Fitting a nanobody to an archaeal glutamine amidotransferase domain

A loop methionine, greasy and flexible among largely polar neighbours, is the most distinctive residue at this site on an archaeal glutamine amidotransferase domain-containing protein. The binder is a 120-residue nanobody. Every structure and binding outcome here comes from computation, not from measurement.

Target: MGPKQDAALDRLGRTFRISHGIFIHGDTEVIRTRIREDRVIILQKLLVVDLLAEREAFGGKGVEEIVKHFPNHEVLLWAPHTDEARDYGFGIRVQEATDADVVVITGSRRNVSMWEDWMDDVAKLIRECEVPLYGICFGHQIICKALGGEVVRASEGSTMMAEVTYSNGSISMQLFTHQDHVIDAGEMEVVGSAEHCEIAVCKHPNRPIRTVQFHPEAVKSLLDYSVECGDLSVEERSAFGDEEQDLDVTDSLIRPKF

Starting nanobody: DVQLVESGGGLVQPGGSLRLSCAASGDISSIDYMGWYRQAPGKQRELVATINDYGATLYADSVKGRFTISRDNAKNTVYLQMNSLRPEDTAVYYCNAQEVTAWNMFRSYWGQGTLVTVSS

Predicted structure:
């Protein structure tokens, strides 16, 4: 099998060169490096389509909250919507969609319902991607749109904690802040809904794609930081309640229990 | 802190045209969208057209092909060119400006409205 065998050999080859330059010395160091570095040396690549890079002062903390759920990944950051992407102090900025082992598309203040030229490149990535692909908020919407769905702009925004009911009957409270809605999931299968948002959670029946309209990364510390950095007022912050919520990117998006 | 002044409403016959203007002033550097909503008697306010800072537009299905939104950034003014007007276009037309926060919350600013009447 061409691509998978080639990718594995390429990853092992690249990881081997980076990691095994140290193995000439010390049995203890070699053993510890081989045990730890063999699991870490074979670094997978995470491509983040980072739509928080321009105007979101919380953006680096937001991306950090997402990428921490992908341990042992080299983080690549692609901001196709702007030439002014900020330096977060982590990750490697790339200027185009780069080959990766996992892709995540973040939320954005841009709107799928008001299509911009750079979104064509994101849609191309979505259609061609053969690796695990995850979408949050905007990412949920553009994935569905790129795969034959439809996204519309509602007359009012949705800013609340809301109950999501999953196809297996389980329920979770999730943080919503959006104005666009997916009204046709295209190739995606709908697996979760909220009263205000019928297409809130999707998966693809044949590809490793999962999406959520809500923000599992919007943990209390990130919301509090957003107030500190001026991206939320105290009044706006209160729309999500003052109680700590058990929001989690892994449980809601990457490896959901439903 | 944002003021919006509409002009250009009036009475017009079916099939006629009008051009609405909306001039924005005040603290406008944070405005992400400008557009037009309308409200007919006894109905809810509905989106007519909106345009963002990058020139992307969105139209209500009922006005596609007849109405055109445009923006003059130097004057901070948006226009709605309304062609092939129908009696059902009769409404108060409101200029709207929206500021979008980093978490996709919206602050809206509204003009006082301008009446458009399409009648023979």
């Amino acid at each position: 099998m061409g691509p998978k065998q080639d990718a594995a050999l390429d990853r092992l080859g690249r990881t081997f060169r980076i990691s095994h330059g140290i193995f000439i010395h010390g049995d203890t160091e070699v053993i510890r490096t081989r045990i730890r570095e063999d699991r870490v040396i074979i670094l997978q690549k995470l491509l983040v389509v980072d739509l928080l890079a321009e105007r979101e002062a919380f953006g680096g903390k937001g991306v950090e909250e997402i990428v921490k759920h992908f341990p042992n990944h080299e983080v690549l950051l692609w901001a196709p919507h702007t030439d002014e992407a900020r330096d977060y102090g982590f990750g490697i900025r790339v200027q185009e969609a780069t080959d990766a082992d996992v892709v995540v598309i973040t939320g954005s203040r841009r709107n799928v319902s008001m299509w911009e030229d750079w979104m064509d490149d994101v849609a191309k990535l979505i259609r061609e991607c053969e690796v695990p692909l995850y979408g949050i908020c905007f990412g949920h919407q553009i994935i569905c749109k790129a795969l034959g769905g439809e996204v519309v702009r509602a007359s009012e925004g949705s800013t609340m904690m809301a109950e999501v009911t999953y196809s297996n009957g389980s329920i979770s409270m999730q943080l919503f802040t959006h104005q666009d809605h997916v009204i046709d999931a295209g190739e995606m299968e709908v697996v979760g809904s909220a009263e205000h948002c019928e297409i809130a959670v999707c998966k693809h029946p044949n590809r490793p794609i999962r999406t959520v309209q809500f923000h599992p990364e919007a943990v209390k510390s990130l919301l509090d930081y957003s107030v500190e950095c001026g991206d939320l007022s105290v009044e706006e912050r209160s729309a999500f309640g003052d109680e700590e919520q058990d929001l989690d990117v892994t449980d809601s998006l990457i490896r959901p229990k439903f | 802190d944002v003021q919006l002044v509409e002009s250009g409403g009036g009475l017009v016959q079916p099939g006629g045209s009008l051009r609405l203007s909306c001039a924005a002033s005040g603290d406008i550097s944070s405005i992400d969208y400008m557009g037009w909503y309308r409200q007919a008697p006894g109905k809810q306010r509905e989106l007519v057209a909106t345009i963002n800072d990058y020139g992307a537009t969105l139209y209500a299905d009922s006005v596609k092909g007849r109405f055109t939104i445009s923006r003059d950034n130097a004057k901070n003014t948006v226009y709605l060119q309304m062609n092939s007007l129908r009696p059902e276009d009769t409404a108060v037309y409101y200029c709207n400006a929206q500021e979008v926060t980093a978490w996709n919350m919206f602050r809206s600013y509204w003009g006082q409205g301008t009446l458009v009447t399409v009648s023979s």

Numbering runs sequentially along each chain, without an antibody scheme. All mutations are in the nanobody, and each trial is compared with the parent sequence, the best design so far.

Trial 1. Problem: Y33G and N52Y alter CDR1 and CDR2. Tyr33 hydrogen-bonds to target Asn111, and both old residues rest on target Met114. Is the variant predicted to bind more strongly or more weakly? Solution: Far more weakly, and no reliable pose emerges. Losing the ring at 33 may leave Met114 poorly covered, though either mutation could contribute.

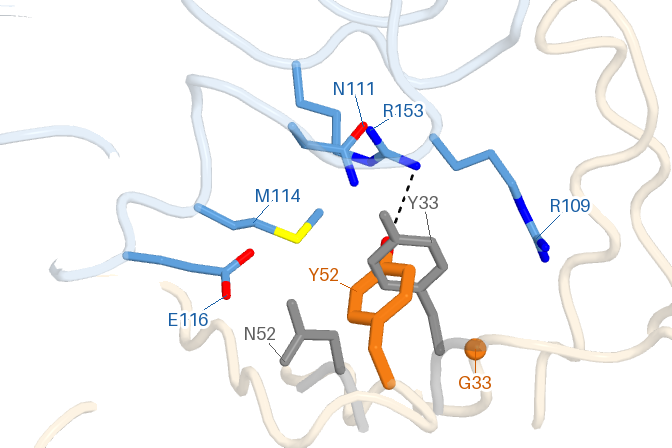
Y33G and N52Y near target Asn111 and Met114, with old side chains gray, new ones orange and target residues blue. Throughout, dashed lines are the polar contacts of just the one model drawn; the description keeps to bonds found in a majority of the models.

Trial 2. Problem: N52Y is now paired with T101K in CDR3. Asn52 lies against target Met114, while Thr101 only grazes target Arg109 and Glu236. Does predicted binding go down? Solution: Yes, it does. Tyr52 hydrogen-bonds to Glu116 and Lys101 forms a salt bridge with Glu236, but the binder's Ala56 slips off Met114 and its Leu58 off target Arg153. The new polar contacts may not repay the lost packing.

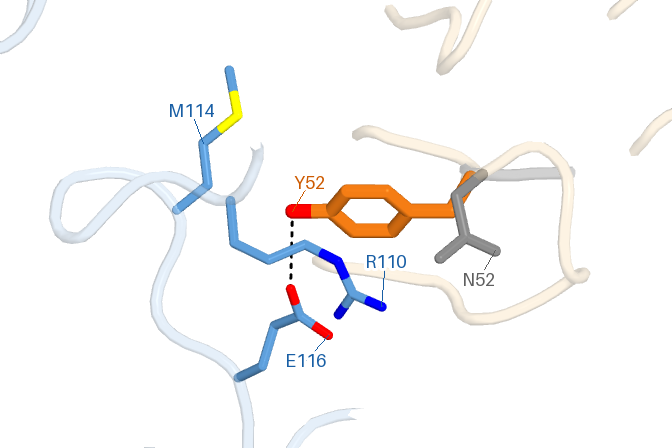
N52Y near target Arg110, Met114 and Glu116, with the old binder laid onto the new pose.

Trial 3. Problem: D32S replaces a CDR1 aspartate salt-bridged to target Arg55. F106N replaces a CDR3 ring lying against target Gly157 and Gln179. Is modelled binding better, or not? Solution: It's worse. Ser32 finds no lasting partner, and Asn106 hydrogen-bonds to Gln179. A small amide may be a poor substitute for the ring's broad surface, although the lost bridge could also matter.

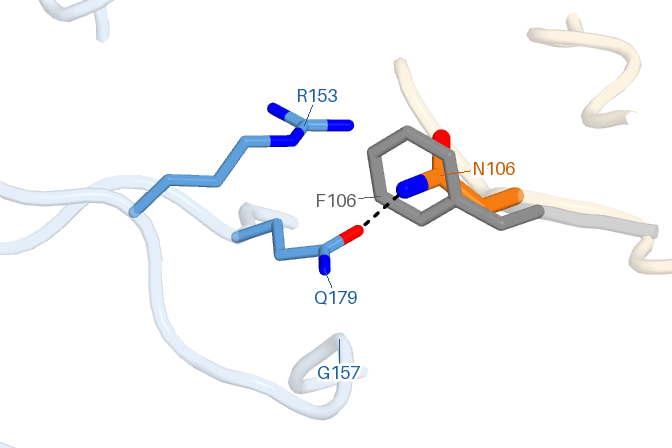
F106N beside target Arg153, Gly157 and Gln179.

Trial 4. Problem: Y54D changes a CDR2 tyrosine that hydrogen-bonds to target Arg110 and leans on it and Glu116. M105H changes a CDR3 methionine touching target Thr159, Leu232, Glu236 and Phe240. True or false: predicted binding changes very little. Solution: False; it deteriorates sharply. Asp54 pairs with Arg110 but sits close to Glu116, where like charges probably repel. His105 keeps Thr159 and Glu236 but loses the hydrophobic partners.

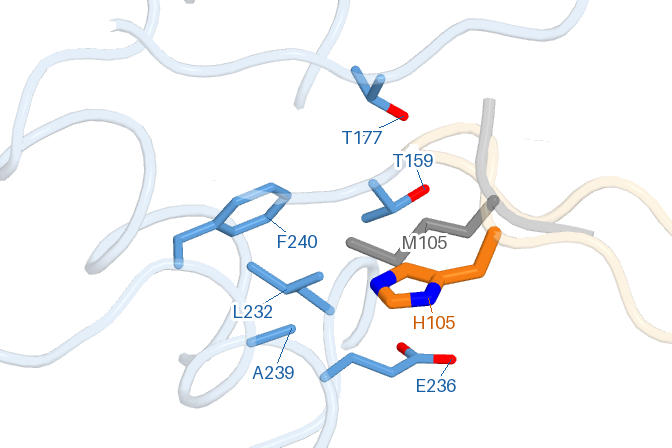
M105H among target Thr159, Leu232, Glu236 and Phe240.

Trial 5. Problem: Y54N removes the same ring from target Arg110 and Glu116. V100I enlarges a CDR3 valine whose backbone hydrogen-bonds to target Arg109. Is the pair predicted to harm or help the complex? Solution: To harm it. Asn54 hydrogen-bonds to Glu116 but leaves Arg110, and Ile100 loses the backbone bond. Both replacements at 54 accompany a decline, which suggests the ring is useful, though neither is tested alone.

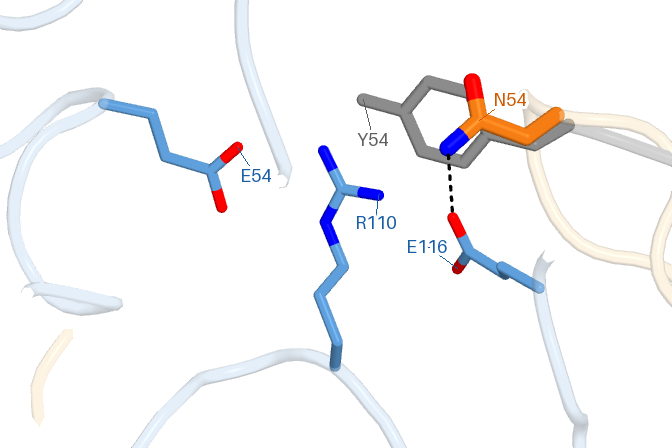
Y54N near target Glu54, Arg110 and Glu116.

Trial 6. Problem: Q98D puts an acid in CDR3 where glutamine hydrogen-bonds to target Arg153. M105R puts a base where methionine meets target Thr159, Leu232, Glu236 and Phe240. Is the variant a stronger or weaker binder in the prediction? Solution: Neither; it is about on par, and the parent sequence stays. Asp98 forms a salt bridge with Arg153, while Arg105 makes no stable contact and the binder's Arg107 loses its bridge to Glu236. Gain and loss may cancel.

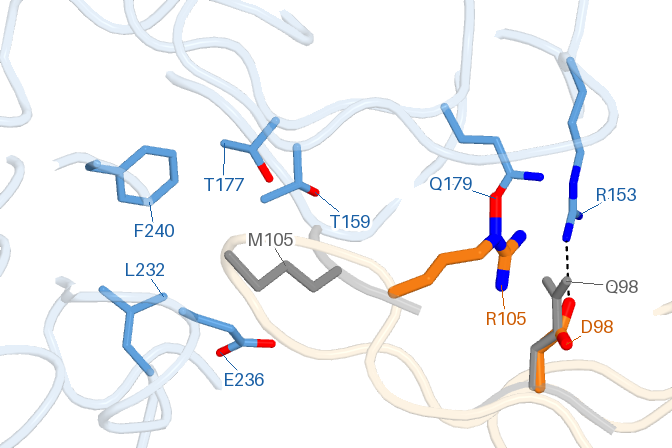
Q98D and M105R with target Arg153, Thr159, Leu232 and Glu236.

Trial 7. Problem: Q98E charges the glutamine bonded to target Arg153. F106Y adds a hydroxyl to the ring against target Gly157 and Gln179. Does predicted binding fall? Solution: No, it rises, and both mutations enter the parent sequence. Glu98 forms a salt bridge with Arg153, Tyr106 stays against Gln179, and the binder's Val100 settles onto target Arg109. Glutamate plausibly suits the arginine by adding opposite charge at glutamine's length, but the credit cannot be divided between the mutations.

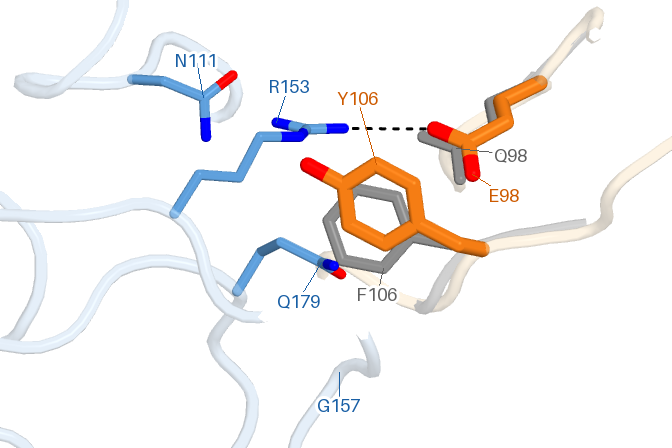
Q98E and F106Y near target Asn111, Arg153 and Gln179.

Trial 8. Problem: Y33T and N52L replace the tyrosine bonded to target Asn111 and the asparagine that began alongside it on target Met114. Is computed binding better afterwards? Solution: No, it's much worse, and the model finds no trustworthy pose. As in trial 1, position 33 loses its ring while 52 also changes. A pose survives the change at 52 in trial 2, so the ring is the likelier cause.

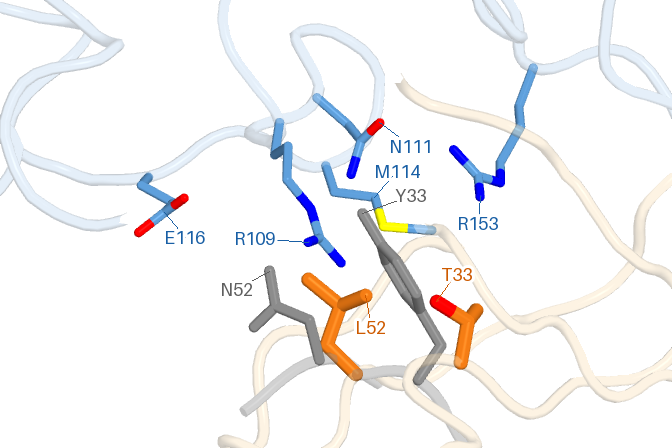
Y33T and N52L around target Asn111, Met114 and Glu116.

Trial 9. Problem: D32E lengthens the acid paired with target Arg55. L58G removes a CDR2 side chain resting on target Met114 and Arg153. True or false: the predicted effect is small. Solution: False; modelled binding drops steeply. Glu32 switches to target Arg109, with which the binder's Val100 loses its backbone bond and packing. Gly58 hardly reaches Met114, probably leaving a gap where leucine gave nonpolar cover.

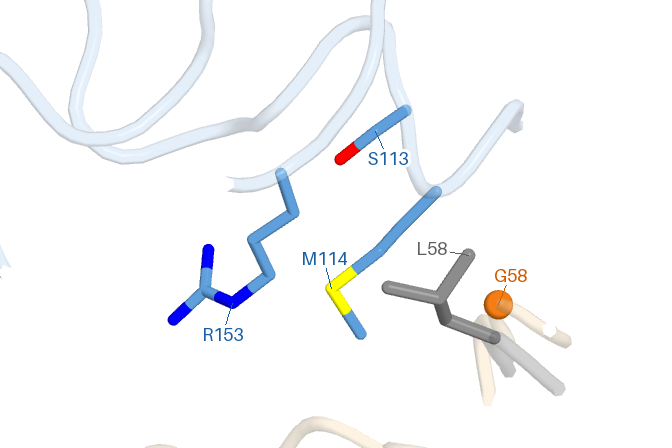
L58G beside target Ser113, Met114 and Arg153.

Trial 10. Problem: D32I removes the charge facing target Arg55. Y33H swaps the ring that engages target Asn111 and Met114. Harmful or helpful to predicted binding? Solution: Roughly neutral, so the parent sequence is kept. Ile32 only brushes the target. His33 preserves tyrosine's contacts and adds a hydrogen bond to Arg153. A smaller polar ring seems adequate, and the bridge at 32 is either dispensable or compensated.

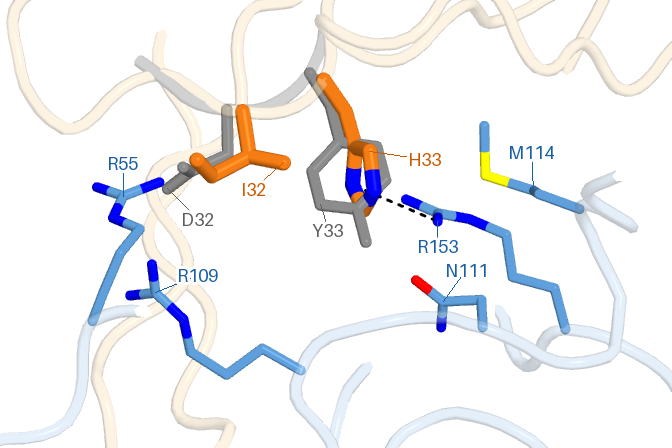
D32I and Y33H with target Arg55, Asn111, Met114 and Arg153.

Trial 11. Problem: D32N neutralises the partner of target Arg55. N104T replaces a CDR3 asparagine hydrogen-bonded to the backbone of target Ser108. Is predicted binding stronger or weaker? Solution: Weaker. Asn32 hydrogen-bonds to target Arg109, while Thr104 loses Ser108 and merely skims Thr177 and His178. Since trial 10 tolerates an uncharged residue at 32, threonine's shorter reach is the more likely problem.

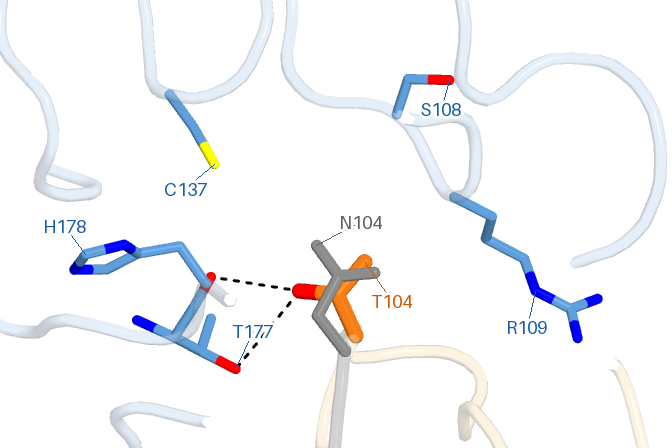
N104T near target Ser108, Thr177 and His178.

Trial 12. Problem: A102G trims a CDR3 alanine touching target Glu56, Phe58 and Asp231. M105I puts a branched side chain where methionine began against target Thr159, Leu232, Glu236 and Phe240. Does modelled binding go down? Solution: No, it goes up, and both mutations join the parent sequence. Gly102 makes only faint contact, while Ile105 lies against Thr159, Thr177 and Glu236. Between them, the binder's Trp103 gains packing on target Thr177 and His215 and gives up Leu223. Together, the mutations may let the tryptophan seat better.

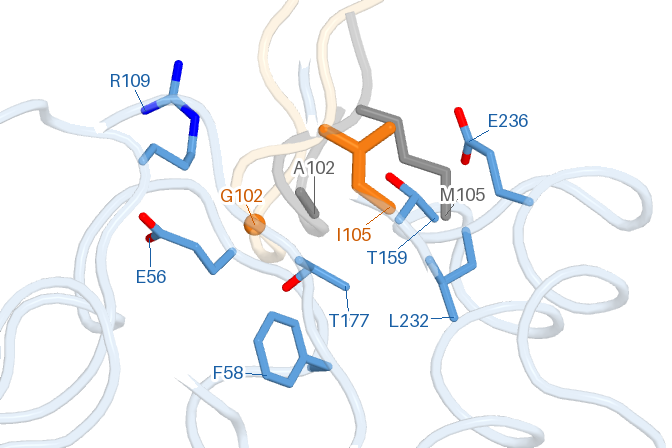
A102G and M105I with target Phe58, Thr159, Thr177 and Glu236.

Trial 13. Problem: I51F and A56L enlarge two CDR2 residues. Ile51 scarcely meets target Met114, while Ala56 sits against it. Is predicted binding better, or not? Solution: It's far worse. Leu56 still touches Met114, but Phe51 has no consistent contact. The binder's Asn52 and Tyr54 lose hydrogen bonds to target Glu116 and Arg110 respectively, suggesting that the extra bulk displaces CDR2.

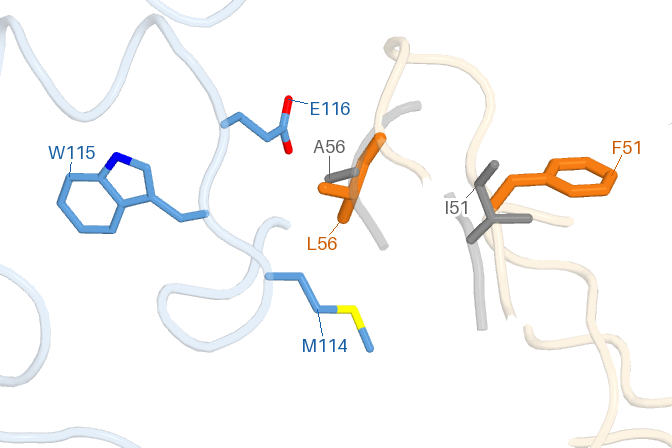
I51F and A56L near target Met114, Trp115 and Glu116.

Trial 14. Problem: T50W replaces a CDR2 threonine against target Met114. G102F replaces the glycine lightly touching target Phe58 and its surroundings. True or false: predicted binding hardly changes. Solution: False; it worsens greatly. Trp50 reaches Met114 and Arg153, and Phe102 spreads over target Leu52, Glu54, Arg55, Phe58 and Arg109. However, the binder's Glu98 loses its bridge to Arg153. The large rings probably gain contact by disturbing the existing fit.

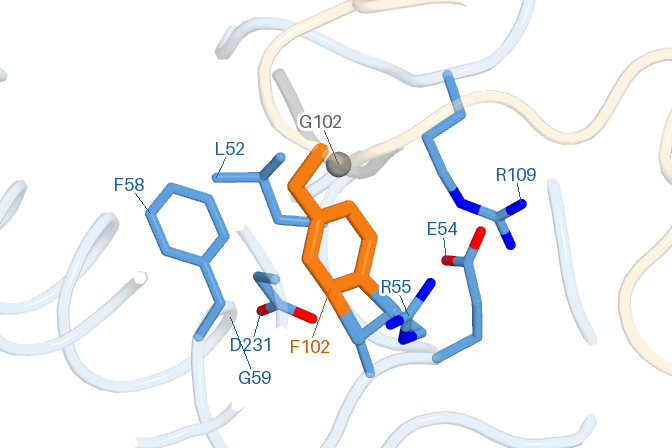
G102F among target Leu52, Glu54, Arg55, Phe58 and Arg109.

The best design comes from trial 12 and carries Q98E, A102G, M105I and F106Y. It is predicted to bind far better than the start, with a confidently modelled interface.

Final nanobody: DVQLVESGGGLVQPGGSLRLSCAASGDISSIDYMGWYRQAPGKQRELVATINDYGATLYADSVKGRFTISRDNAKNTVYLQMNSLRPEDTAVYYCNAEEVTGWNIYRSYWGQGTLVTVSS

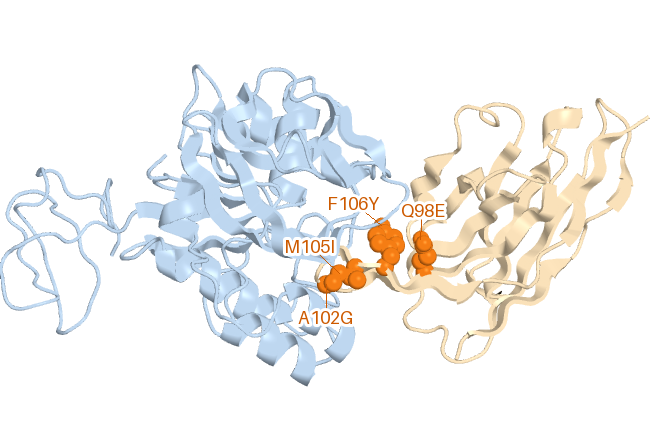
The final complex, with the target pale blue, the binder pale orange and side chains that differ from the start as orange spheres.

So what does this target want? The predictions favor a CDR3 built around Trp103, which is never mutated here. It nestles among target Phe58, His215, Ala218, Leu222 and Leu232 and hydrogen-bonds to Thr177 and Ser226. Around it, they favor glycine at 102 with isoleucine at 105, asparagine at 104 for the target's Ser108 backbone, and tyrosine at 106. Glu98 and Arg107 supply opposite charges to target Arg153 and Glu236.

Around target Met114, the predictions favor a polar ring at binder position 33, leucine at 58, and compact residues at 50, 52 and 56, with Tyr54 on target Arg110. Asp32 pairs with target Arg55 and Arg109 but appears more negotiable. Because the mutations come in pairs, these single-position preferences are inferences. They argue against stripping cover from Met114, placing an acid beside Glu116, and crowding CDR2 or position 102 with bulky side chains.